# Reading an Interface Round by Round: A Minibinder on a DUF4325 Domain Protein

Arg21 is the residue to find first on this target. It sits on a helix, carries a full positive charge, and faces three acidic side chains of the starting binder: Glu25, Asp28 and Asp32. The target is a DUF4325 domain-containing protein from Eubacteriales, and the sequence shown may be only one of its domains. Structures and binding outcomes alike are computed from models; none of them is measured.

Target sequence: MHDVKVYLEFDKMITSLAGNRLGREVYKKQIADKMTDKGVLAILPEYIEDIASSFYEGIFAELKEKYGTERAHELLSIYTNNEYINNKMNDIRETYGV

Starting binder sequence: MTRREMVRLYNRVIDKIGPAELFQEFVDMAGDLMAMGVSLKELLPQMLELFDEEREEVISAIGKELYEEFKTKAKEYLN

Co-folded model of the target and the binder:
């Protein structure tokens, strides 16, 4: 159960998130200083229509490097009301996670 | 074709091209540009130009069917 909720913010109302570099930056700038041993729930803005696997990999990268894949996904969850994105995140986790 | 449909086609292509080392900086640049406010309509011409220049490598990464679908739909979306 996560004890911190973070509403991810972007400078413009962008519709797509891609790139490992962007993912790492979002984690570092918006999530890292709020991380606890109980973890963070990160909320995607509703105007995001899709995310690329590279972005997903990037936002988890520092956590995976520090704690391994399983613990990283215990510490960070990404929430959205968009079922398309939720299904895609599940597929990404199955393909690149353990 | 709607903006949402074009975004999703774009991301299908991005997902398949991203593992190739040749395209990693492009994927990072595209993501950064869109996060700074560059629209998909502004990005697509650069992407199409790159795909023409690197045609065989793109087809190797994403397959000919998706390559042709992307080119056709992106050009239609831009017009």
């Amino acid at each position: 159960m996560h004890d911190v909720k973070v509403y991810l913010e972007f400078d413009k109302m962008i519709t797509s998130l891609a790139g490992n570099r962007l993912g790492r930056e979002v984690y570092k700038k918006q999530i890292a200083d709020k991380m606890t041993d109980k973890g963070v729930l990160a909320i995607l803005p509703e105007y995001i229509e899709d995310i690329a696997s590279s972005f997903y990999e990037g936002i988890f990268a520092e956590l995976k490097e520090k704690y391994g894949t399983e613990r990283a996904h215990e510490l960070l969850s990404i929430y959205t009301n968009n079922e398309y994105i939720n299904n895609k995140m599940n597929d990404i986790r199955e393909t690149y996670g353990v | 074709m709607t903006r949402r449909e074009m975004v999703r086609l774009y991301n299908r292509v991005i997902d398949k091209i991203g593992p190739a080392e040749l395209f990693q900086e492009f994927v990072d640049m595209a993501g950064d540009l869109m996060a700074m406010g560059v629209s998909l309509k502004e990005l697509l011409p650069q992407m199409l130009e790159l795909f023409d220049e690197e045609r065989e490598e793109v087809i190797s990464a994403i397959g000919k069917e998706l390559y042709e679908e992307f080119k056709t739909k992106a050009k239609e979306y831009l017009n």

The binder is a 79-residue helical minibinder. Its helix 2 faces Arg21 and the neighboring Leu22. Its helix 1 runs past a loop at Ser16, the acidic pair Glu49 and Asp50, Ser53, and then Tyr84 and Lys88. There, binder Arg3 pairs with Glu49, Arg8 lies against Tyr84, Asn11 hydrogen-bonds to Ser16, and Asp15 reaches both Ser53 and Lys88.

Each round applies its changes to the reference, meaning the best design so far. A variant that is predicted to beat the reference replaces it; otherwise the reference stays.

## Round 1: V7P and D32W

Bearing the V7P and D32W substitutions, the binder is predicted to bind the target far less strongly. The reference stays. Val7, on helix 1, only grazes the loop around Ser16 and Asp50, while Asp32, on helix 2, forms a salt bridge with the target's Arg21. The variant has no reliably modelled placement, so its new contacts cannot be read. Proline tends to disrupt helices and tryptophan has no charge to offer Arg21; either may contribute.

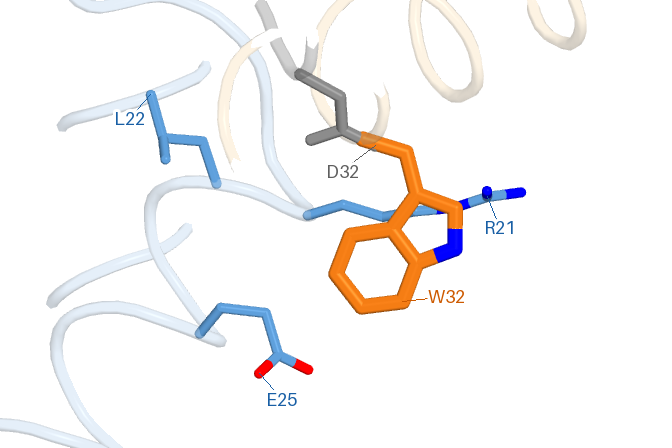
Close-up of D32W, with the old side chain in gray, the new one in orange, and the target's Arg21, Leu22 and Glu25 in blue. Throughout, dashed lines are the polar contacts of just the one model drawn; the text counts only contacts that most of the models share.

## Round 2: R8I, E25M and M34L

Relative to the reference, R8I, E25M and M34L together probably bind much worse, and none is carried forward. Arg8 lies along the target's Tyr84, Glu25 pairs with Arg21, and Met34 makes only slight contact with Ile14 and Ser16. The model no longer places the binder with confidence. A likely factor is that two charged residues become neutral, one of them a partner of Arg21, but the three changes cannot be separated.

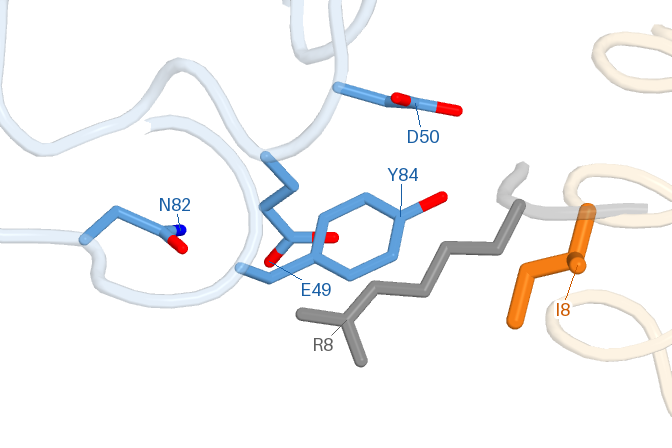
Close-up of R8I beside the target's Glu49, Asp50, Asn82 and Tyr84.

## Round 3: D15N and E25A

The variant with D15N and E25A is thought to leave this binder far less able to bind the target, so the reference is unchanged. Asp15, on helix 1, hydrogen-bonds to Ser53 and forms a salt bridge with the target's Lys88; Glu25 again pairs with Arg21. Asparagine is close to aspartate in size but neutral, and alanine is both small and neutral. The loss of two negative charges facing positive residues probably matters, though the variant's own pose is too uncertain to show it.

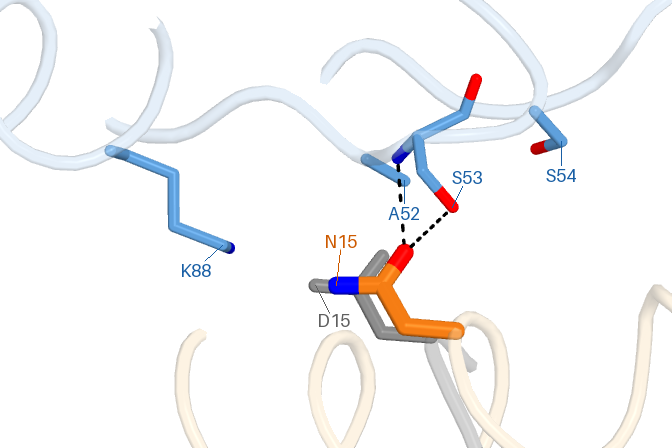
Close-up of D15N beside the target's Ala52, Ser53, Ser54 and Lys88.

## Round 4: R3T and A35S

R3T and A35S on the target: probable impairment, plain rather than large. The reference stays. Arg3, near the start of helix 1, gives up its salt bridge with the target's Glu49, since threonine has no charge and makes no steady contact. Ser35, on helix 2, still rests on Leu22 as Ala35 did. Elsewhere, Arg4 picks up a salt bridge with Glu49 and Asn11 a hydrogen bond to Asp50. These gains apparently do not make up for what is lost.

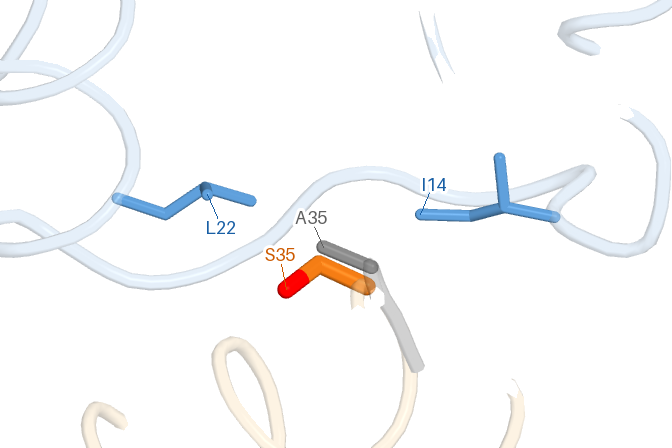
Close-up of A35S beside the target's Ile14 and Leu22.

## Round 5: R8K and D15P

It is binding to the target that is assessed for the variant with R8K and D15P, and it is predicted to bind far less strongly than the reference, which stays. Lysine keeps the positive charge of Arg8 next to Tyr84, but proline removes the acid that serves Ser53 and Lys88. Proline is also a poor fit within a helix, a plausible reason for the large drop. The binding pose is not settled, so the share of each change remains open.

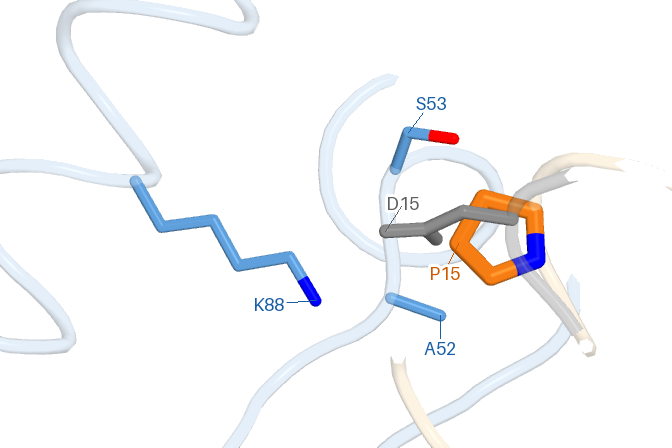
Close-up of D15P, laid onto the earlier design's pose, beside the target's Ala52, Ser53 and Lys88.

## Round 6: R4S and N11A

Bearing the R4S and N11A substitutions, the binder is predicted to bind the target far less strongly, and neither is kept. This time the contacts can be read. Arg4 rests against the target's Glu49, and Ser4 has no lasting contact. Asn11 hydrogen-bonds to Ser16 and sits against Asp50, whereas Ala11 only skims Asp50. Alanine's side chain cannot hydrogen-bond, which probably accounts for part of the loss.

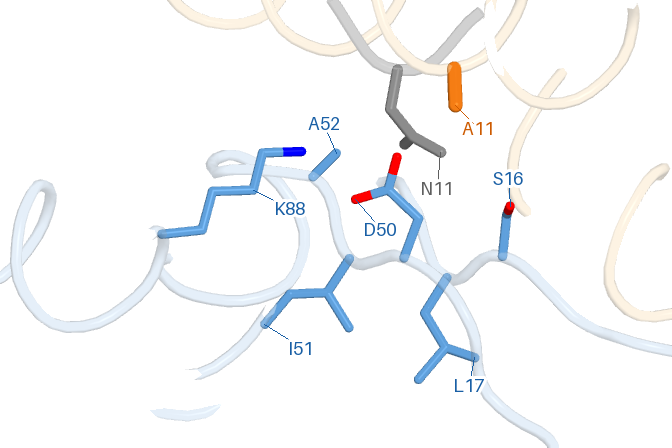
Close-up of N11A beside the target's Ser16, Leu17, Asp50, Ile51, Ala52 and Lys88.

## Round 7: R3A, N11Y and G37K

Relative to the reference, R3A, N11Y and G37K together probably bind much worse, and the reference stands. Arg3 supplies the salt bridge with the target's Glu49, Asn11 the hydrogen bond to Ser16, and Gly37 lies in a loop away from the target. No dependable pose emerges. Tyrosine is much bulkier than asparagine and may not fit between Ser16 and Asp50, while alanine cannot replace the charge of Arg3.

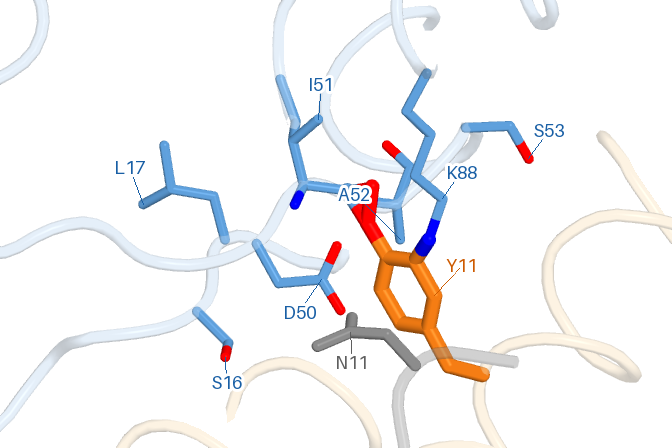
Close-up of N11Y beside the target's Ser16, Leu17, Asp50, Ile51, Ala52, Ser53 and Lys88.

## Round 8: D32E, E42I and E49K

The variant with D32E, E42I and E49K is thought to leave this binder better able to bind the target, and all three changes carry forward into a new reference. Glu32 keeps the salt bridge with the target's Arg21, and the strained closeness of Asp32 to the target's own Glu25, a like charge, is no longer seen. That relief may help. Binder residues 42 and 49 are on helix 3 and touch nothing steadily before or after. Elsewhere, Asp28 gains a salt bridge with Arg21, Asn11 a hydrogen bond to Asp50, and Arg3 one to Thr15.

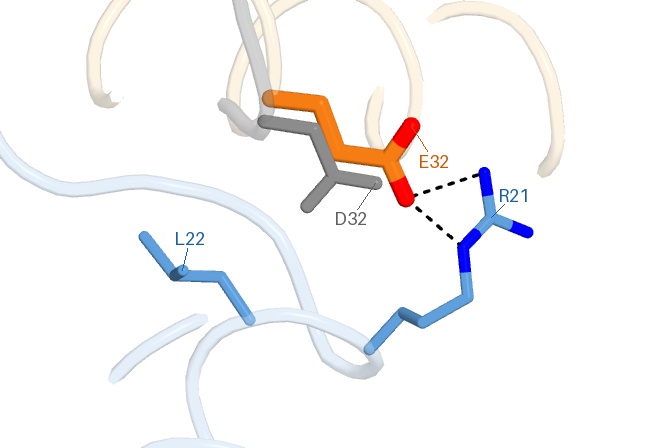
Close-up of D32E beside the target's Arg21 and Leu22.

## Round 9: V7L and M29R

V7L and M29R on the target: probable improvement. Both changes join the reference. Val7 merely brushes Ser16 and Asp50; Leu7 settles firmly against Ser16. Residue 29, on helix 2, has only a light touch on the target's Arg21 in either form, and arginine there adds no visible contact. Arg3 loses its hydrogen bond to Thr15. Leucine's extra size is a reasonable explanation for the closer fit at position 7, but M29R may also contribute.

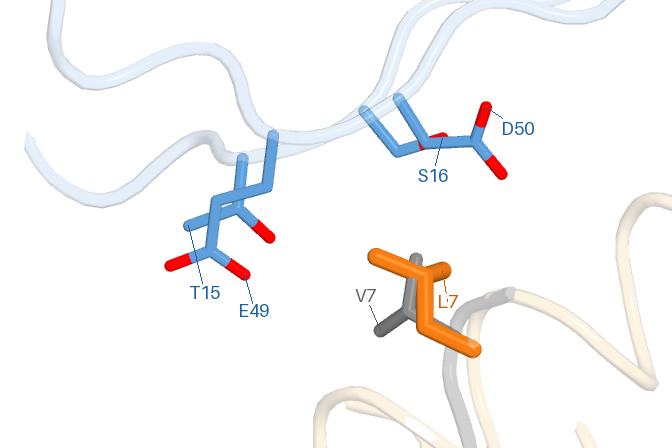
Close-up of V7L beside the target's Thr15, Ser16, Glu49 and Asp50.

## Round 10: R8F and D28N

It is binding to the target that is assessed for the variant with R8F and D28N, and it is predicted to bind less strongly than the reference, which stays. Phe8 still lies against Tyr84 and also reaches Asp50, so contact there is not reduced. Asn28 keeps its hydrogen bonds to the backbone of Asn20 and Arg21 but, being neutral, loses the salt bridge with Arg21. That lost charge pairing is one likely cause; the loss of charge at position 8 could be another.

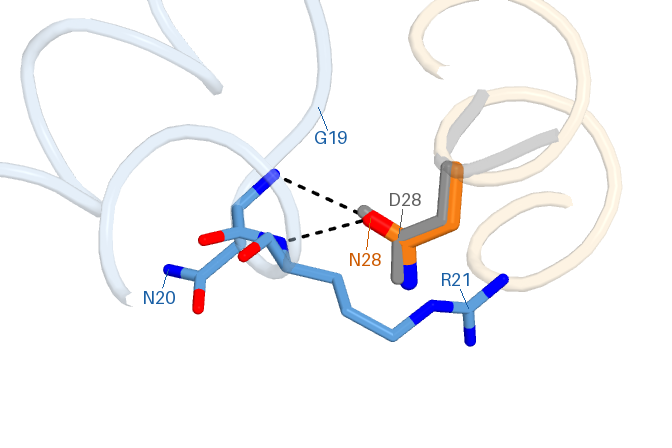
Close-up of D28N beside the target's Gly19, Asn20 and Arg21.

## Round 11: L7N, N11K and E32A

Bearing the L7N, N11K and E32A substitutions, the binder is predicted to bind the target far less strongly, and the reference is unchanged. In the reference, Leu7 fits against Ser16, Asn11 hydrogen-bonds to Ser16 and Asp50, and Glu32 pairs with Arg21. The variant's pose cannot be trusted. Alanine's lack of charge opposite Arg21 is a probable weakness. Lysine would put a positive charge near Asp50, yet this does not rescue the combination.

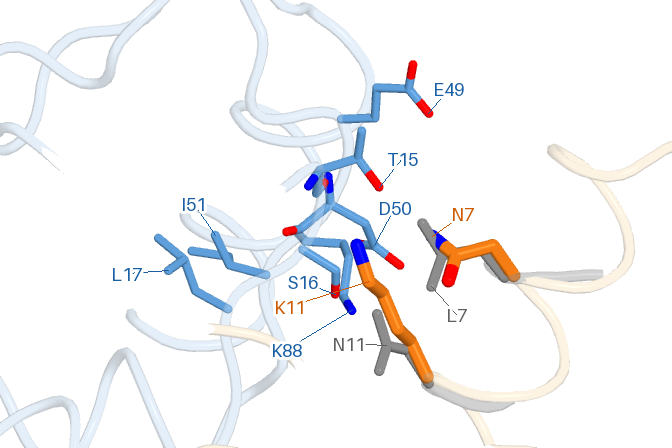
Close-up of N11K and L7N, laid onto the earlier design's pose, beside the target's Thr15, Ser16, Leu17, Glu49, Asp50, Ile51 and Lys88.

## Round 12: L7K, R8K and D28N

Relative to the reference, L7K, R8K and D28N together probably bind much worse, and none is kept. Lys7 trades the contact with Ser16 for a hydrogen bond to Thr15. Lys8 has no stable contact with Tyr84, although it is charged like arginine. Asn28 again keeps its backbone hydrogen bonds but not its salt bridge. The damage spreads: Arg3 loses Glu49, Asp15 loses a hydrogen bond to Ser53, and Met34 loses Ser16. So many lost contacts plausibly explain the large drop.

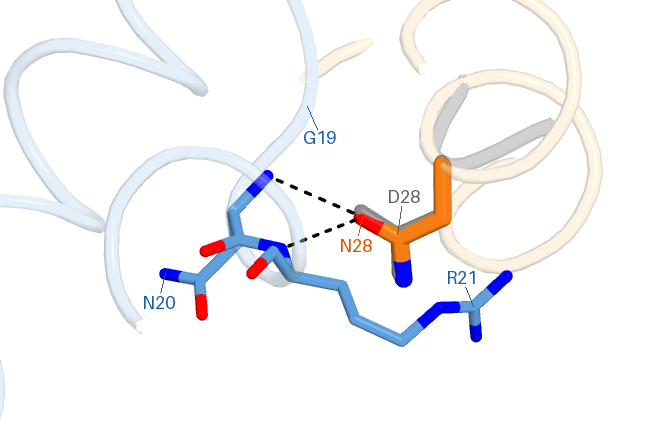
Close-up of D28N, here combined with L7K and R8K, beside the target's Gly19, Asn20 and Arg21.

## Round 13: R4E, V27I and A35N

The variant with R4E, V27I and A35N is thought to leave this binder far less able to bind the target, and the reference stays. The contacts hardly explain it. Glu4 touches the target's Glu49 as lightly as Arg4 does, Ile27 grazes Gly19 and Ser54 just as Val27 does, and Asn35 stays on Leu22 while also reaching Ile14. Leu7 even gains contact with Asp50. One possible factor is repulsion between Glu4 and Glu49, which are both negative.

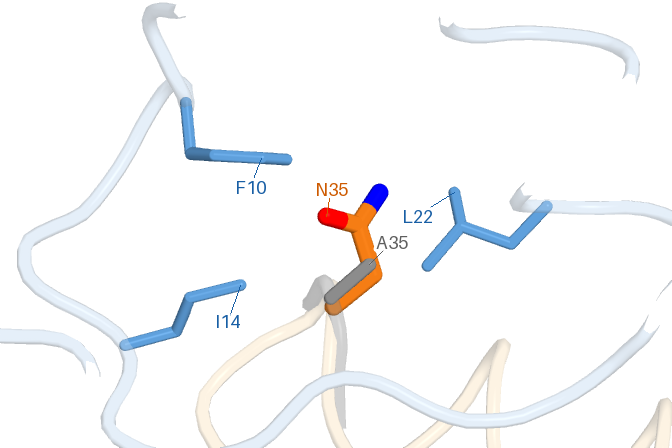
Close-up of A35N beside the target's Phe10, Ile14 and Leu22.

## Round 14: L7F and M34F

L7F and M34F on the target: probable impairment, and a large one. The reference is retained. Leu7, on helix 1, fits against Ser16, and Met34, on helix 2, against Ser16 and Ala18, so both changes bear on the same loop. The variant's placement is unreliable. Two bulky, rigid rings may be too much for this small-residue surface, though which ring matters more is unknown.

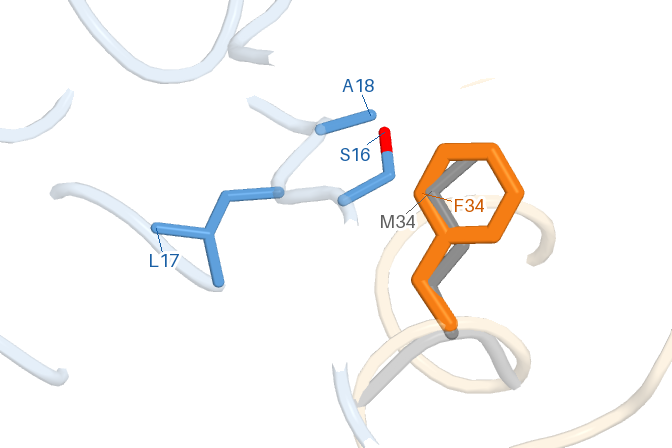
Close-up of M34F beside the target's Ser16, Leu17 and Ala18.

## Round 15: R8K, E25F and A35R

It is binding to the target that is assessed for the variant with R8K, E25F and A35R, and it is predicted to bind far less strongly than the reference, which stays. Arg8 lies on Tyr84, Glu25 pairs with Arg21, and Ala35 sits against Leu22. The variant yields no trustworthy pose. Phenylalanine cannot replace the charge facing Arg21, and arginine is far larger than the alanine it replaces beside Leu22; both are plausible contributors.

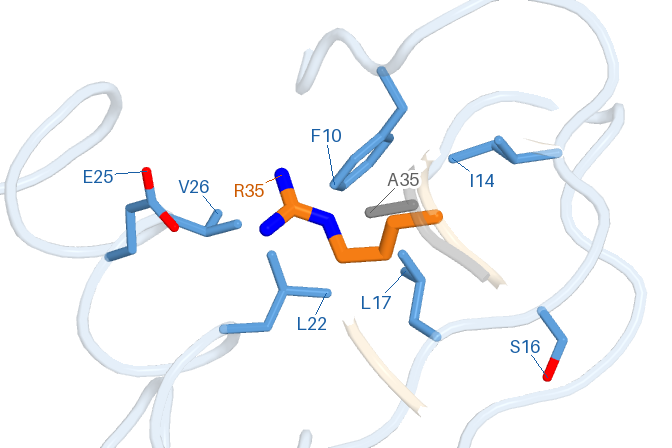
Close-up of A35R, laid onto the earlier design's pose, beside the target's Phe10, Ile14, Ser16, Leu17, Leu22, Glu25 and Val26.

## Round 16: R3D, R8G and E32D

Bearing the R3D, R8G and E32D substitutions, the binder is predicted to bind the target far less strongly, and the reference stays. Asp32 still forms the salt bridge with Arg21. On helix 1, however, Asp3 loses Glu49 and Gly8 loses Tyr84, while Leu7 and Asp15 each lose a contact, with Ser16 and Ser53. A negative Asp3 is the wrong charge for Glu49, and glycine has no side chain to cover Tyr84, so the loss probably lies largely on helix 1.

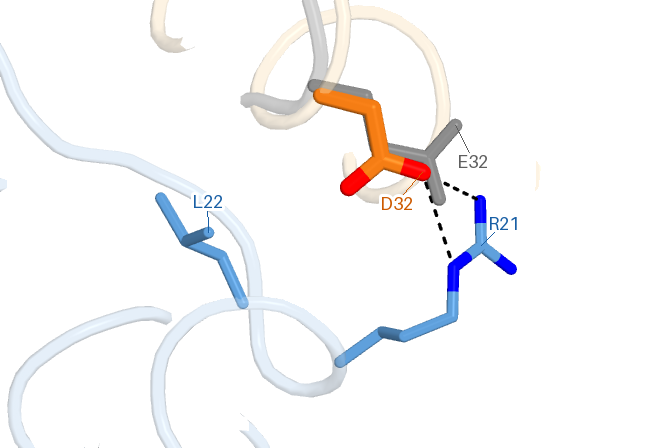
Close-up of E32D beside the target's Arg21 and Leu22.

## The best design

The overall best is the reference set in round 9: the starting binder plus D32E, E42I, E49K, V7L and M29R. It is predicted to bind far more strongly than the start.

Final binder sequence: MTRREMLRLYNRVIDKIGPAELFQEFVDRAGELMAMGVSLKILLPQMLKLFDEEREEVISAIGKELYEEFKTKAKEYLN

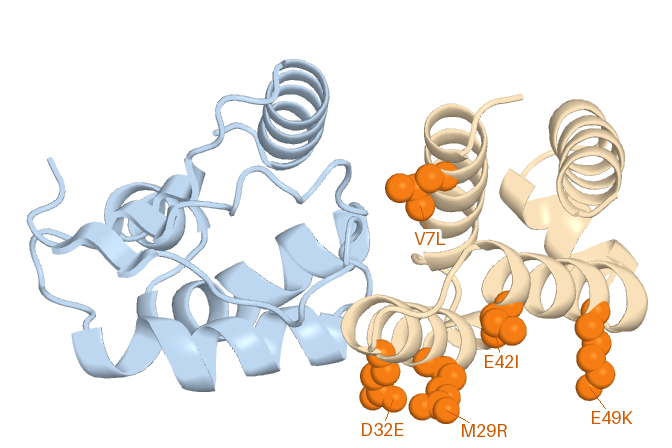
The whole final complex, with the target in pale blue, the binder in pale orange, and the side chains that differ from the start as orange spheres.

## What this target wants from a binder

Every round combines changes, so these lessons are what the predictions favor, not proven effects of single residues.

Around the target's Arg21, they favor acids on helix 2: Glu25, Asp28 and Glu32. Neutral replacements at these positions appear only in weaker variants. At position 32, glutamate came with a gain and aspartate can still make the salt bridge, so the preference for the longer acid is tentative.

On helix 1, the predictions favor Arg3 facing Glu49, and Asp15 facing Ser53 and Lys88. Arg8 suits Tyr84; lysine, isoleucine, phenylalanine and glycine all appear there in weaker variants, so neither charge nor contact alone seems enough. Asn11, mid-sized and polar, serves Ser16 and Asp50 better than alanine, tyrosine or lysine appears to. Arg4 is a lesser contact, but serine and glutamate offer no sign of an advantage.

Near Ser16 and Ala18, the predictions favor flexible, medium-sized hydrophobic side chains: Leu7 and Met34. Beside Leu22, a small Ala35 is the safe choice, although serine and asparagine keep that contact. What to avoid is proline in helix 1, neutral or positive residues facing Arg21, acids facing Glu49, and large aromatic rings crowded against the Ser16 loop.